Swapping side chains on a nanobody against a fungal fascin domain

The target was a fascin domain-containing protein from Ceratobasidium sp. AG-Ba, possibly a single domain of it: MSIQAGTYSLRSVLDPTIFVGTGAVPAIYPPYPAPLRSIEAAYKDAINIQPTTGGYYVLKAHGQFIGYNGTDVKLLPLGGTAVEWAIVEVNGTDVYRLELPNQGKWWMTSGVKYTTIQLVDDDESLSEEWSILPYKF

The starting binder was a nanobody (VHH) of 115 residues: QVQLVESGGGLVQAGGSLRLSCAASGFTFGNVVMAWYRQAPGKEREWVAAIRTLTGTSKYADSVKGRFTISRDNAKNTVYLQMNSLKPEDTAVYYCYVLLRDVYWGQGTQVTVSA

The two are predicted to dock like this:
């Protein structure tokens, strides 16, 4: 099942008190390309998900594209090229994994709050699983 | 109605063992994630261990890795937490939960580890 365009929260399957968000960031311009982190529900980010024609997805938070640097999942500077992410349903569930296509790297939470969301090889499957929920402020 | 009922808590001396059970009903126990969570007085809740019921794939918090084992019995719709080499810092109310569209919690079972 494809994800419809919209605004979502990403909740960890490993620990459902963990969501994706930047936490506090400087109020500066151009906007700071903050890492995405494991964050508590009160500070979760609204994640805009837009399907592409190739069957991938572009993700934004705080008006910035979500991409990566090294293994860190993070906001990109304005004007950068969007990363197209794969969103893969875990078979027989309504749980998802997010992949950087062509590199075999998956979004992972360590389970520790305020740590950066990492791109890892597929070897800790529960840590790489997410609920994609309609965003509720 | 989803129900999760924990049992097996109690008072134990440091170095001892306890086995917690979480009996589940009101949903299909096929391919879900179930887990244990704990909260000590005056502290934030802490994730302990999680298991995918279909495959048995599990993950542990660093603080319990090597001492605790999560398991399930799909025929009984039950998840277990075997706790060995218990320490006073393991003292907490232990909750099981299940991740469906919503997250459901049990009422908890007290574990007290005396020095």
């Amino acid at each position: 099942m494809s994800i419809q365009a919209g605004t979502y929260s990403l909740r960890s399957v490993l620990d459902p008190t963990i969501f994706v968000g930047t936490g506090a960031v400087p109020a500066i311009y151009p906007p700071y390309p903050a890492p995405l982190r494991s964050i508590e529900a009160a500070y979760k980010d609204a994640i805009n998900i837009q399907p592409t024609t190739g069957g991938y997805y572009v993700l934004k938070a705080h008006g910035q594209f979500i991409g990566y640097n090294g293994t860190d999942v993070k906001l990109l500077p304005l004007g950068g090229t969007a990363v197209e992410w794969a969103i893969v349903e875990v078979n027989g569930t309504d749980v998802y994994r997010l992949e950087l296509p062509n590199q075999g790297k998956w979004w992972m939470t360590s389970g520790v709050k305020y740590t950066t969301i990492q791109l890892v090889d597929d070897d800790e499957s529960l840590s790489e699983e997410w609920s994609i929920l309609p965003y509720k402020f | 109605q989803v129900q999760l009922v924990e049992s097996g808590g109690g008072l134990v001396q440091a170095g001892g063992s306890l086995r917690l059970s979480c009996a589940a009903s009101g949903f299909t126990f096929g391919n879900v994630v179930m887990a244990w969570y704990r909260q000590a007085p005056g502290k934030e809740r802490e994730w302990v261990a999680a298991i995918r019921t279909l495959t048995g794939t599990s993950k542990y918090a660093d603080s319990v890795k090597g001492r605790f084992t999560i398991s399930r019995d799909n025929a009984k719709n039950t998840v277990y937490l075997q706790m060995n080499s218990l320490k006073p810092e393991d003292t907490a109310v232990y909750y099981c939960y299940v991740l469906l569209r919503d997250v459901y919690w049990g009422q908890g079972t007290q574990v007290t580890v005396s020095a």

The site on the target included Arg11 on a strand and the following loop, from Val13 to Thr17. Another loop supplied Val90, Asn91, Thr93 and Asp94. The rest came from near the C-terminus: Glu124, a helical turn from Ser125 to Ser127, Glu129, and the strand residues Ser131, Leu133 and Pro134. Numbering runs sequentially along each chain and follows no antibody scheme.

At the start, the binder's CDR1 and CDR2 reached the target's Asn91, Val13, Leu14, Leu126 and Glu129, while CDR3 met Arg11, Asp94 and the loop around Pro16. The framework residues Tyr37 and Trp47 also lay against that loop. Every structure here, and every gain, loss or tie, was computed rather than measured. Each variant was built on the best design so far, called the incumbent, and compared with it.

Variant 1. Incorporating Ser58 to Val in CDR2 was predicted to leave affinity about the same. Neither the small polar serine nor the branched, nonpolar valine kept up a contact with the target, which probably explains why the change in chemistry mattered so little. The binder's Tyr37 picked up a contact with the target's Pro16, to no evident benefit. The starting design remained the incumbent.

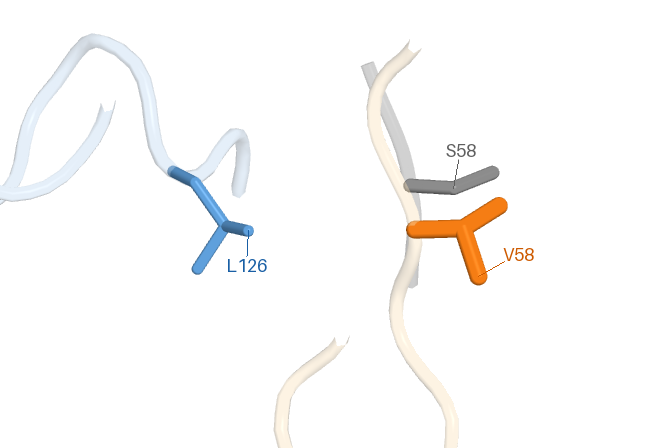
Ser58 to Val near the target's Leu126, with the old side chain in gray, the new one in orange and target residues in blue. Dashes in these pictures mark polar contacts in a single prediction; only those that persist from model to model count as bonds in the text.

Variant 2. Ala50 to Ile and Ser58 to Ala, both in CDR2, together rendered the binder less potent in the prediction. Ala50 had just grazed the target's Leu14 and Leu126, and Ser58 had made no lasting contact. The variant could not be placed on the target with confidence. Isoleucine may have been too bulky for the space at position 50, but neither swap was tested alone. Both were dropped.

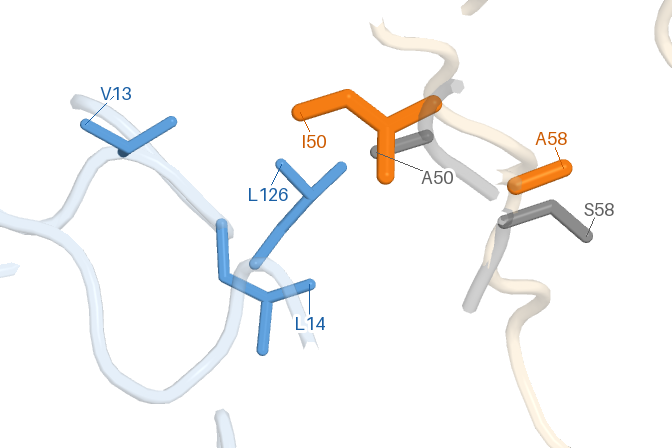
Ala50 to Ile and Ser58 to Ala, with the target's Val13, Leu14 and Leu126.

Variant 3. With Leu99 to Val in CDR3, predicted binding went up. Both side chains rested against the target's Val13, so the contacts alone did not explain the gain. Valine keeps the hydrophobic character that suits such a partner but is one carbon shorter, and it may have let CDR3 settle more comfortably against the target's loop. This variant became the incumbent.

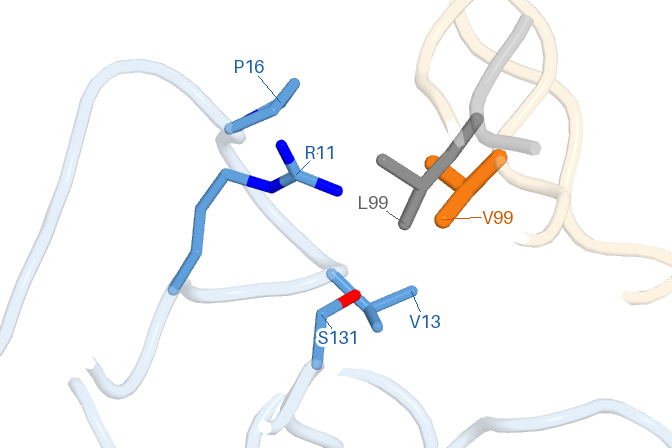
Leu99 to Val, with the target's Arg11, Val13, Pro16 and Ser131.

Variant 4. Incorporating Leu54 to Ser in CDR2 made little difference to modelled affinity. Neither residue engaged the target consistently. Trading a greasy side chain for a small polar one can matter for solubility, but here there was apparently no interaction to lose or improve. The incumbent kept Leu54.

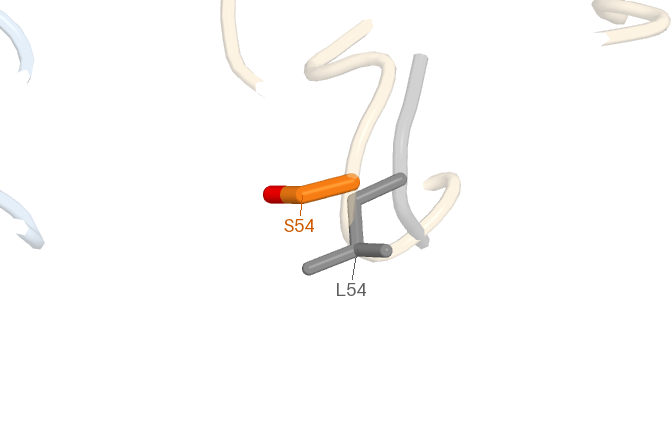
Leu54 to Ser, with no target residue close enough to be drawn.

Variant 5. Tyr97 to Leu, at the base of CDR3, made the binder more potent by the computed estimate. The tyrosine had lain against the target's Pro16 and formed a hydrogen bond to the backbone of Leu14. Leucine gave up that bond but kept the contact with Pro16. Nearby, the binder's Val99 now reached Pro16 too, and the backbone of Leu100 gained a hydrogen bond to the target's Arg11.

A smaller aliphatic side chain seems to have allowed a better fit along CDR3, which shows that a hydrogen bond can be worth surrendering if the neighbors benefit. Leu97 joined Val99 in the new incumbent.

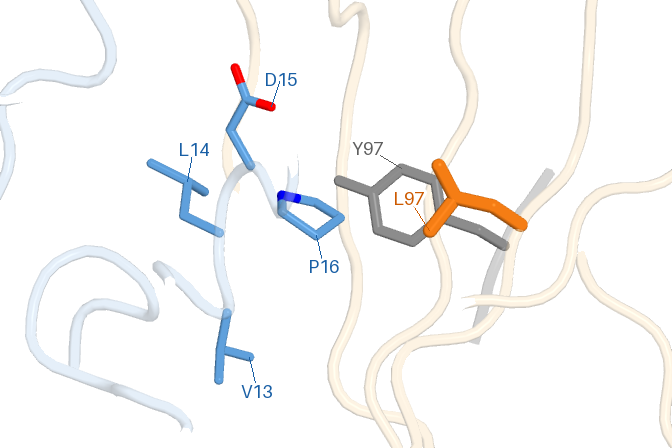
Tyr97 to Leu, with the target's Val13, Leu14, Asp15 and Pro16.

Variant 6. With Arg52 to Met and Leu54 to Pro in CDR2, predicted binding fell sharply. Arg52 had formed a salt bridge with the target's Glu129, whereas Leu54 had no regular partner. The variant yielded no reliable bound structure. Methionine is long and flexible but lacks arginine's charge, and proline restricts the backbone of a loop, so either could have done harm. The pair was discarded.

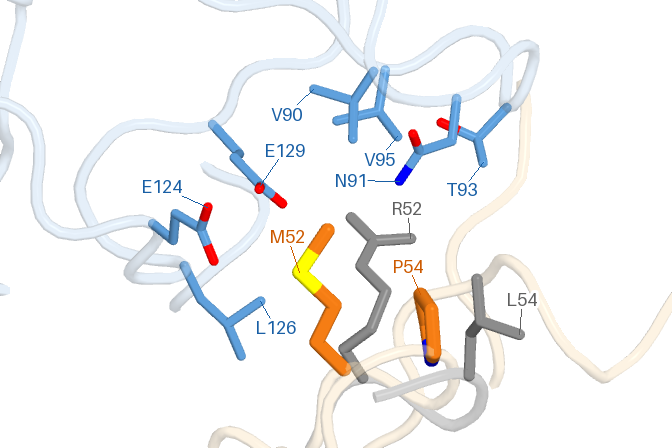
Arg52 to Met and Leu54 to Pro, with target residues including Asn91, Thr93, Leu126 and Glu129.

Variant 7. Incorporating Arg52 to His alone was predicted to reduce affinity greatly. The model no longer settled on a convincing way for the two proteins to meet. Histidine is shorter than arginine and mostly uncharged at neutral pH, making it a poor substitute in a salt bridge with the target's Glu129. This swap showed that changing position 52 was enough to cause a large loss, and the incumbent stood.

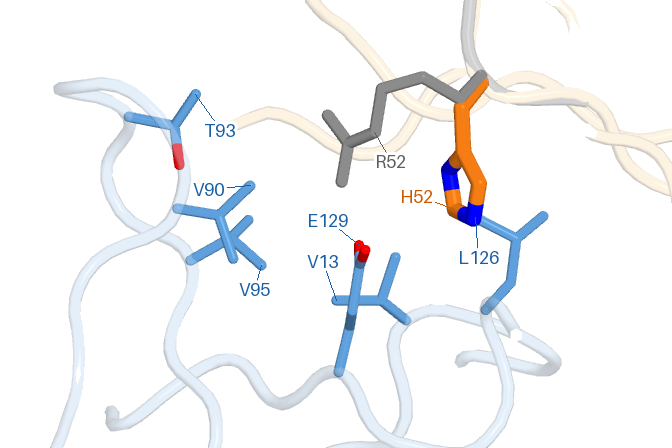
Arg52 to His overlaid on the incumbent's pose, with target residues including Val90, Thr93, Leu126 and Glu129.

Variant 8. Arg52 to Tyr left the binder far less potent in the model. Its position on the target was again uncertain. Tyrosine has considerable reach and a hydroxyl that can donate a hydrogen bond to a carboxylate, but it is neutral and its ring is rigid. Size and hydrogen bonding apparently could not replace a flexible, positively charged partner for the target's Glu129. The swap was not kept.

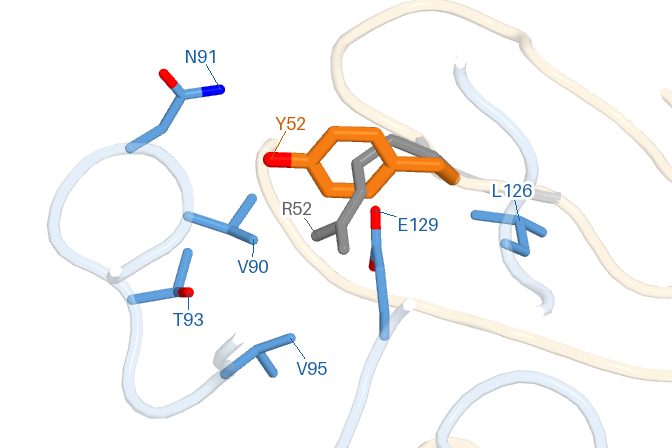
Arg52 to Tyr overlaid on the incumbent's pose, with target residues including Asn91, Thr93, Leu126 and Glu129.

Variant 9. With Arg52 to Asn and Ser58 to Ala, computed binding dropped steeply. In the incumbent, Ser58 only brushed the target's Leu126, while Arg52 paired with Glu129. No dependable pose emerged for the variant. Asparagine is polar but short and neutral, and the single swaps at position 52 made the missing arginine the likelier cause, although a contribution from Ala58 could not be excluded. Neither swap went forward.

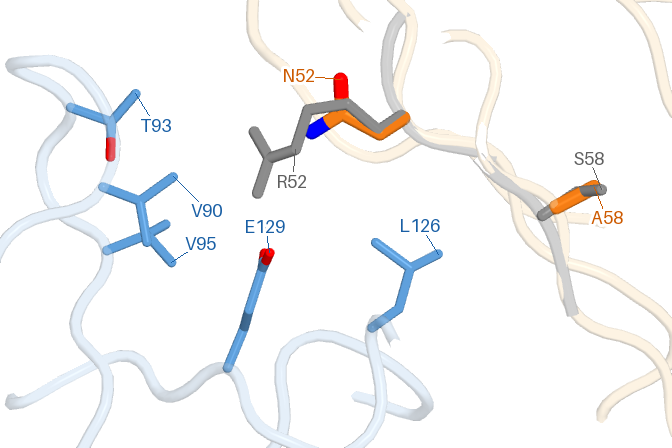
Arg52 to Asn and Ser58 to Ala overlaid on the incumbent's pose, with target residues including Thr93, Leu126 and Glu129.

Variant 10. Incorporating Arg52 to Val was expected to weaken affinity by a large margin. The salt bridge with Glu129 disappeared and the binder shifted, bringing Val52 against the target's Asn91 and Thr93. The binder's Val33 left the target's Val13 and Leu126 for Thr93 and Val95. Its Tyr37 exchanged a hydrogen bond to Asp15 for one to the backbone of Val13.

These new contacts did not make up for the old ones. Taken together, the swaps at position 52 suggested that the salt bridge helped hold the whole nanobody in register. Arg52 stayed.

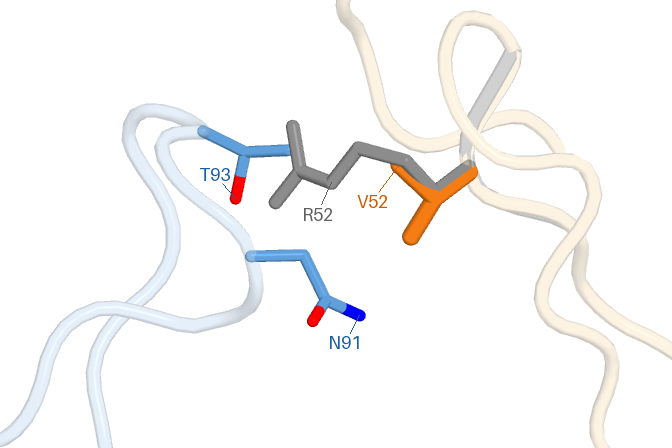
Arg52 to Val, with the incumbent overlaid on the variant's pose and the target's Asn91 and Thr93 drawn.

Variant 11. Leu97 to Pro in CDR3 rendered the binder much less potent in the prediction. Leucine had sat against the target's Pro16, and proline made no persistent contact at all. Proline has little reach and lacks a backbone NH, so it may also have disturbed the strand leading into CDR3. The earlier gain from replacing tyrosine therefore did not mean that smaller was always better. Leu97 was retained.

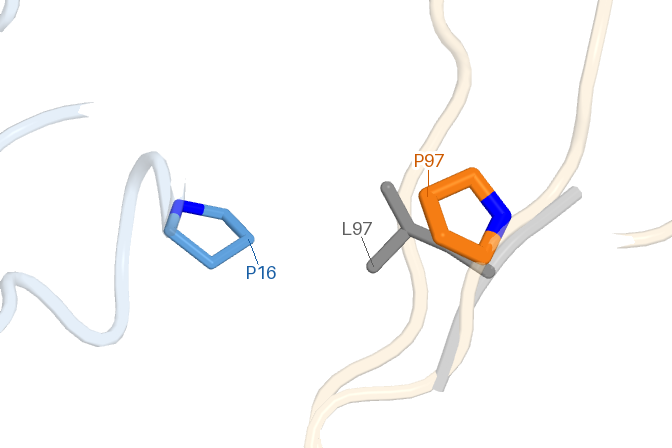
Leu97 to Pro, with the target's Pro16.

Variant 12. With Val33 to Ile in CDR1 and Leu100 to Tyr in CDR3, modelled binding went down markedly. Val33 had nestled against the target's Val13 and Leu126, and Leu100 had bonded to Arg11 through its backbone. The variant gave no trustworthy pose in which to follow these contacts. Both swaps added bulk, so crowding was plausible, but the loss could not be assigned to either one. The incumbent was unchanged.

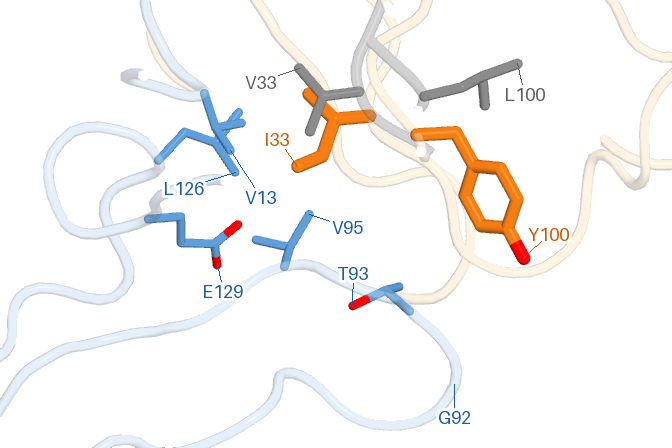
Val33 to Ile and Leu100 to Tyr, with target residues including Val13, Thr93, Leu126 and Glu129.

Variant 13. Incorporating Ala50 to Phe in CDR2 and Arg101 to Gln in CDR3 was predicted to cut affinity severely. How this variant sat on the target remained unresolved. A phenyl ring may not have fitted where alanine had lightly touched the target's Leu14 and Leu126. Arg101 had bonded to the target's Arg11 through its backbone, which glutamine could in principle also do, though the swap removed a positive charge near Asp94. The two effects could not be separated, and both swaps were set aside.

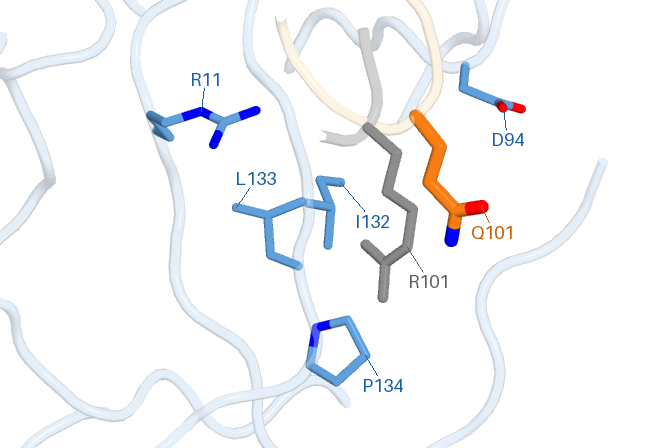
Arg101 to Gln, with target residues including Arg11, Asp94, Leu133 and Pro134.

Variant 14. Gly30 to Ser in CDR1 and Thr57 to Ile in CDR2 together made for a more potent binder in the model. Position 30 had no stable target contact before or after. Thr57 had skimmed the target's Glu124 and Leu126, and Ile57 skimmed Ser125 and Leu126. The clearest change was indirect, as the binder's Lys59 gained a hydrogen bond to the target's Ser127.

Isoleucine may have suited the neighborhood of Leu126, and serine may have steadied CDR1 by replacing a flexible glycine, but neither could be credited individually. Both entered the new incumbent.

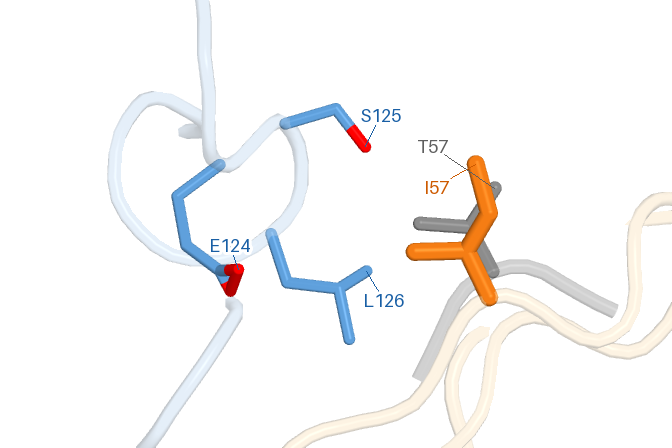
Thr57 to Ile, with the target's Glu124, Ser125 and Leu126.

Variant 15. With Val33 to Arg in CDR1, predicted binding declined drastically. Valine had provided a compact, nonpolar contact with the target's Val13, and with arginine the binder found no well-defined placement. Although the target's Glu129 lay nearby, it already had a partner in Arg52. A long, charged side chain was probably hard to accommodate in this hydrophobic spot. The incumbent kept Val33.

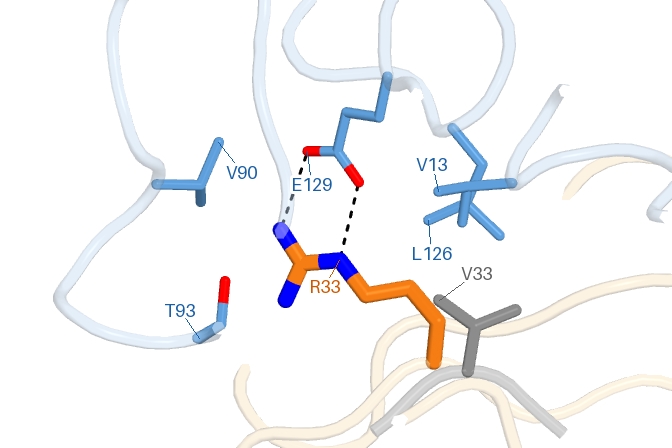
Val33 to Arg, with target residues including Val13, Thr93, Leu126 and Glu129.

Variant 16. Incorporating Val103 to Ile in CDR3 lowered the predicted affinity. Both residues leaned on the target's Arg11 and Pro16, and the binder's Arg101 even recovered a salt bridge with Asp94 that had been present in the starting design. The contacts thus offered no explanation for the loss. The extra carbon may have been slightly too much for the space, and Val103 stayed.

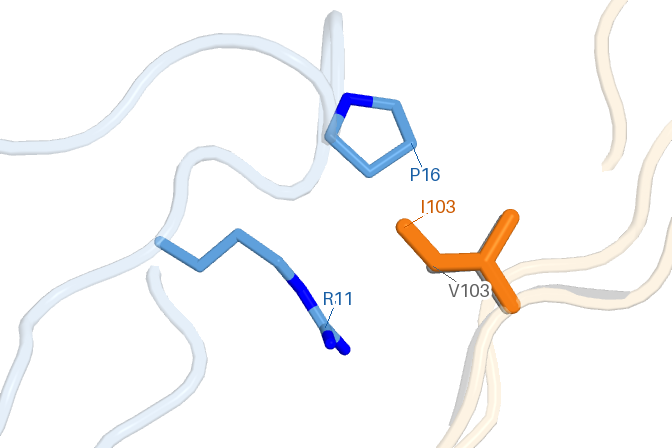
Val103 to Ile, with the target's Arg11 and Pro16.

Variant 17. Val99 to Leu, which restored the original CDR3 residue, rendered the binder far less potent by the computed estimate. Leucine touched the target's Val13 and Pro16 just as valine had. In addition, the binder's Tyr37 gained a contact with Pro16 and Arg101 formed the salt bridge with Asp94. These additions did not account for the result, but it agreed with variant 3: valine was preferred in both backgrounds, probably for its shape. The reversal was rejected.

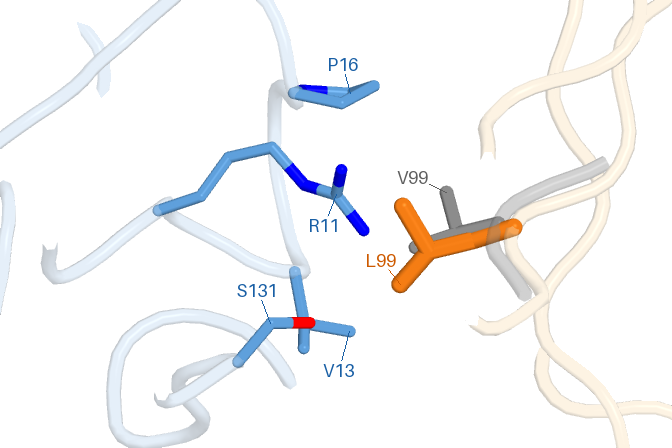
Val99 to Leu, with the target's Arg11, Val13, Pro16 and Ser131.

The best design overall was variant 14, carrying Gly30 to Ser, Thr57 to Ile, Tyr97 to Leu and Leu99 to Val. It had a confidently modelled interface and was predicted to bind far better than the starting nanobody.

Its sequence was: QVQLVESGGGLVQAGGSLRLSCAASGFTFSNVVMAWYRQAPGKEREWVAAIRTLTGISKYADSVKGRFTISRDNAKNTVYLQMNSLKPEDTAVYYCLVVLRDVYWGQGTQVTVSA

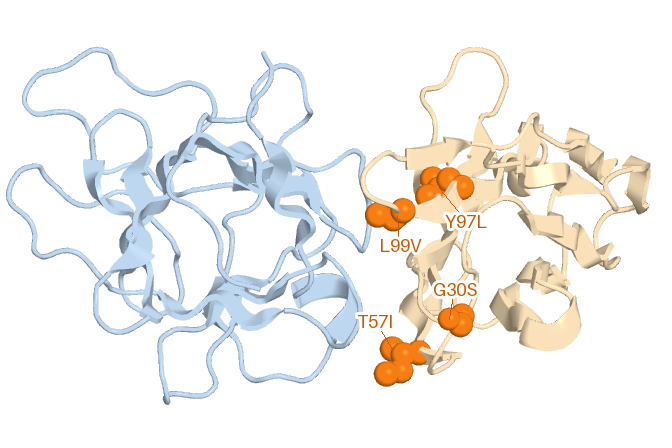
The whole final complex, with the target in pale blue, the binder in pale orange and the side chains that differ from the start as orange spheres.

For this target, the predictions favored a long, positively charged side chain opposite Glu129, supplied by the binder's Arg52. They also favored modestly sized aliphatic residues around the target's Val13 and Pro16, namely Val33, Leu97, Val99 and Val103. The binder's Ser30 and Ile57 were favored as a pair, while positions 54 and 58 tolerated the single swaps tried.

Several other contacts supported the modelled interface without being tested in isolation. The backbone of the binder's Leu100 and Arg101 bonded to the target's Arg11, and Asn31 bonded to the backbone of Asn91. Tyr37 and Trp47 held the target's loop from Leu14 to Thr17, and Lys59 bridged Leu14 and Ser127.

The predictions argued against replacing Arg52, putting proline at 97 or arginine at 33, and enlarging the valines at 99 and 103. Added bulk at 50 was also suspect, though it was only tried alongside other swaps. Overall, they favored a preserved salt bridge to Glu129 and a close hydrophobic fit around Val13 and Pro16 over larger side chains or a longer list of contacts.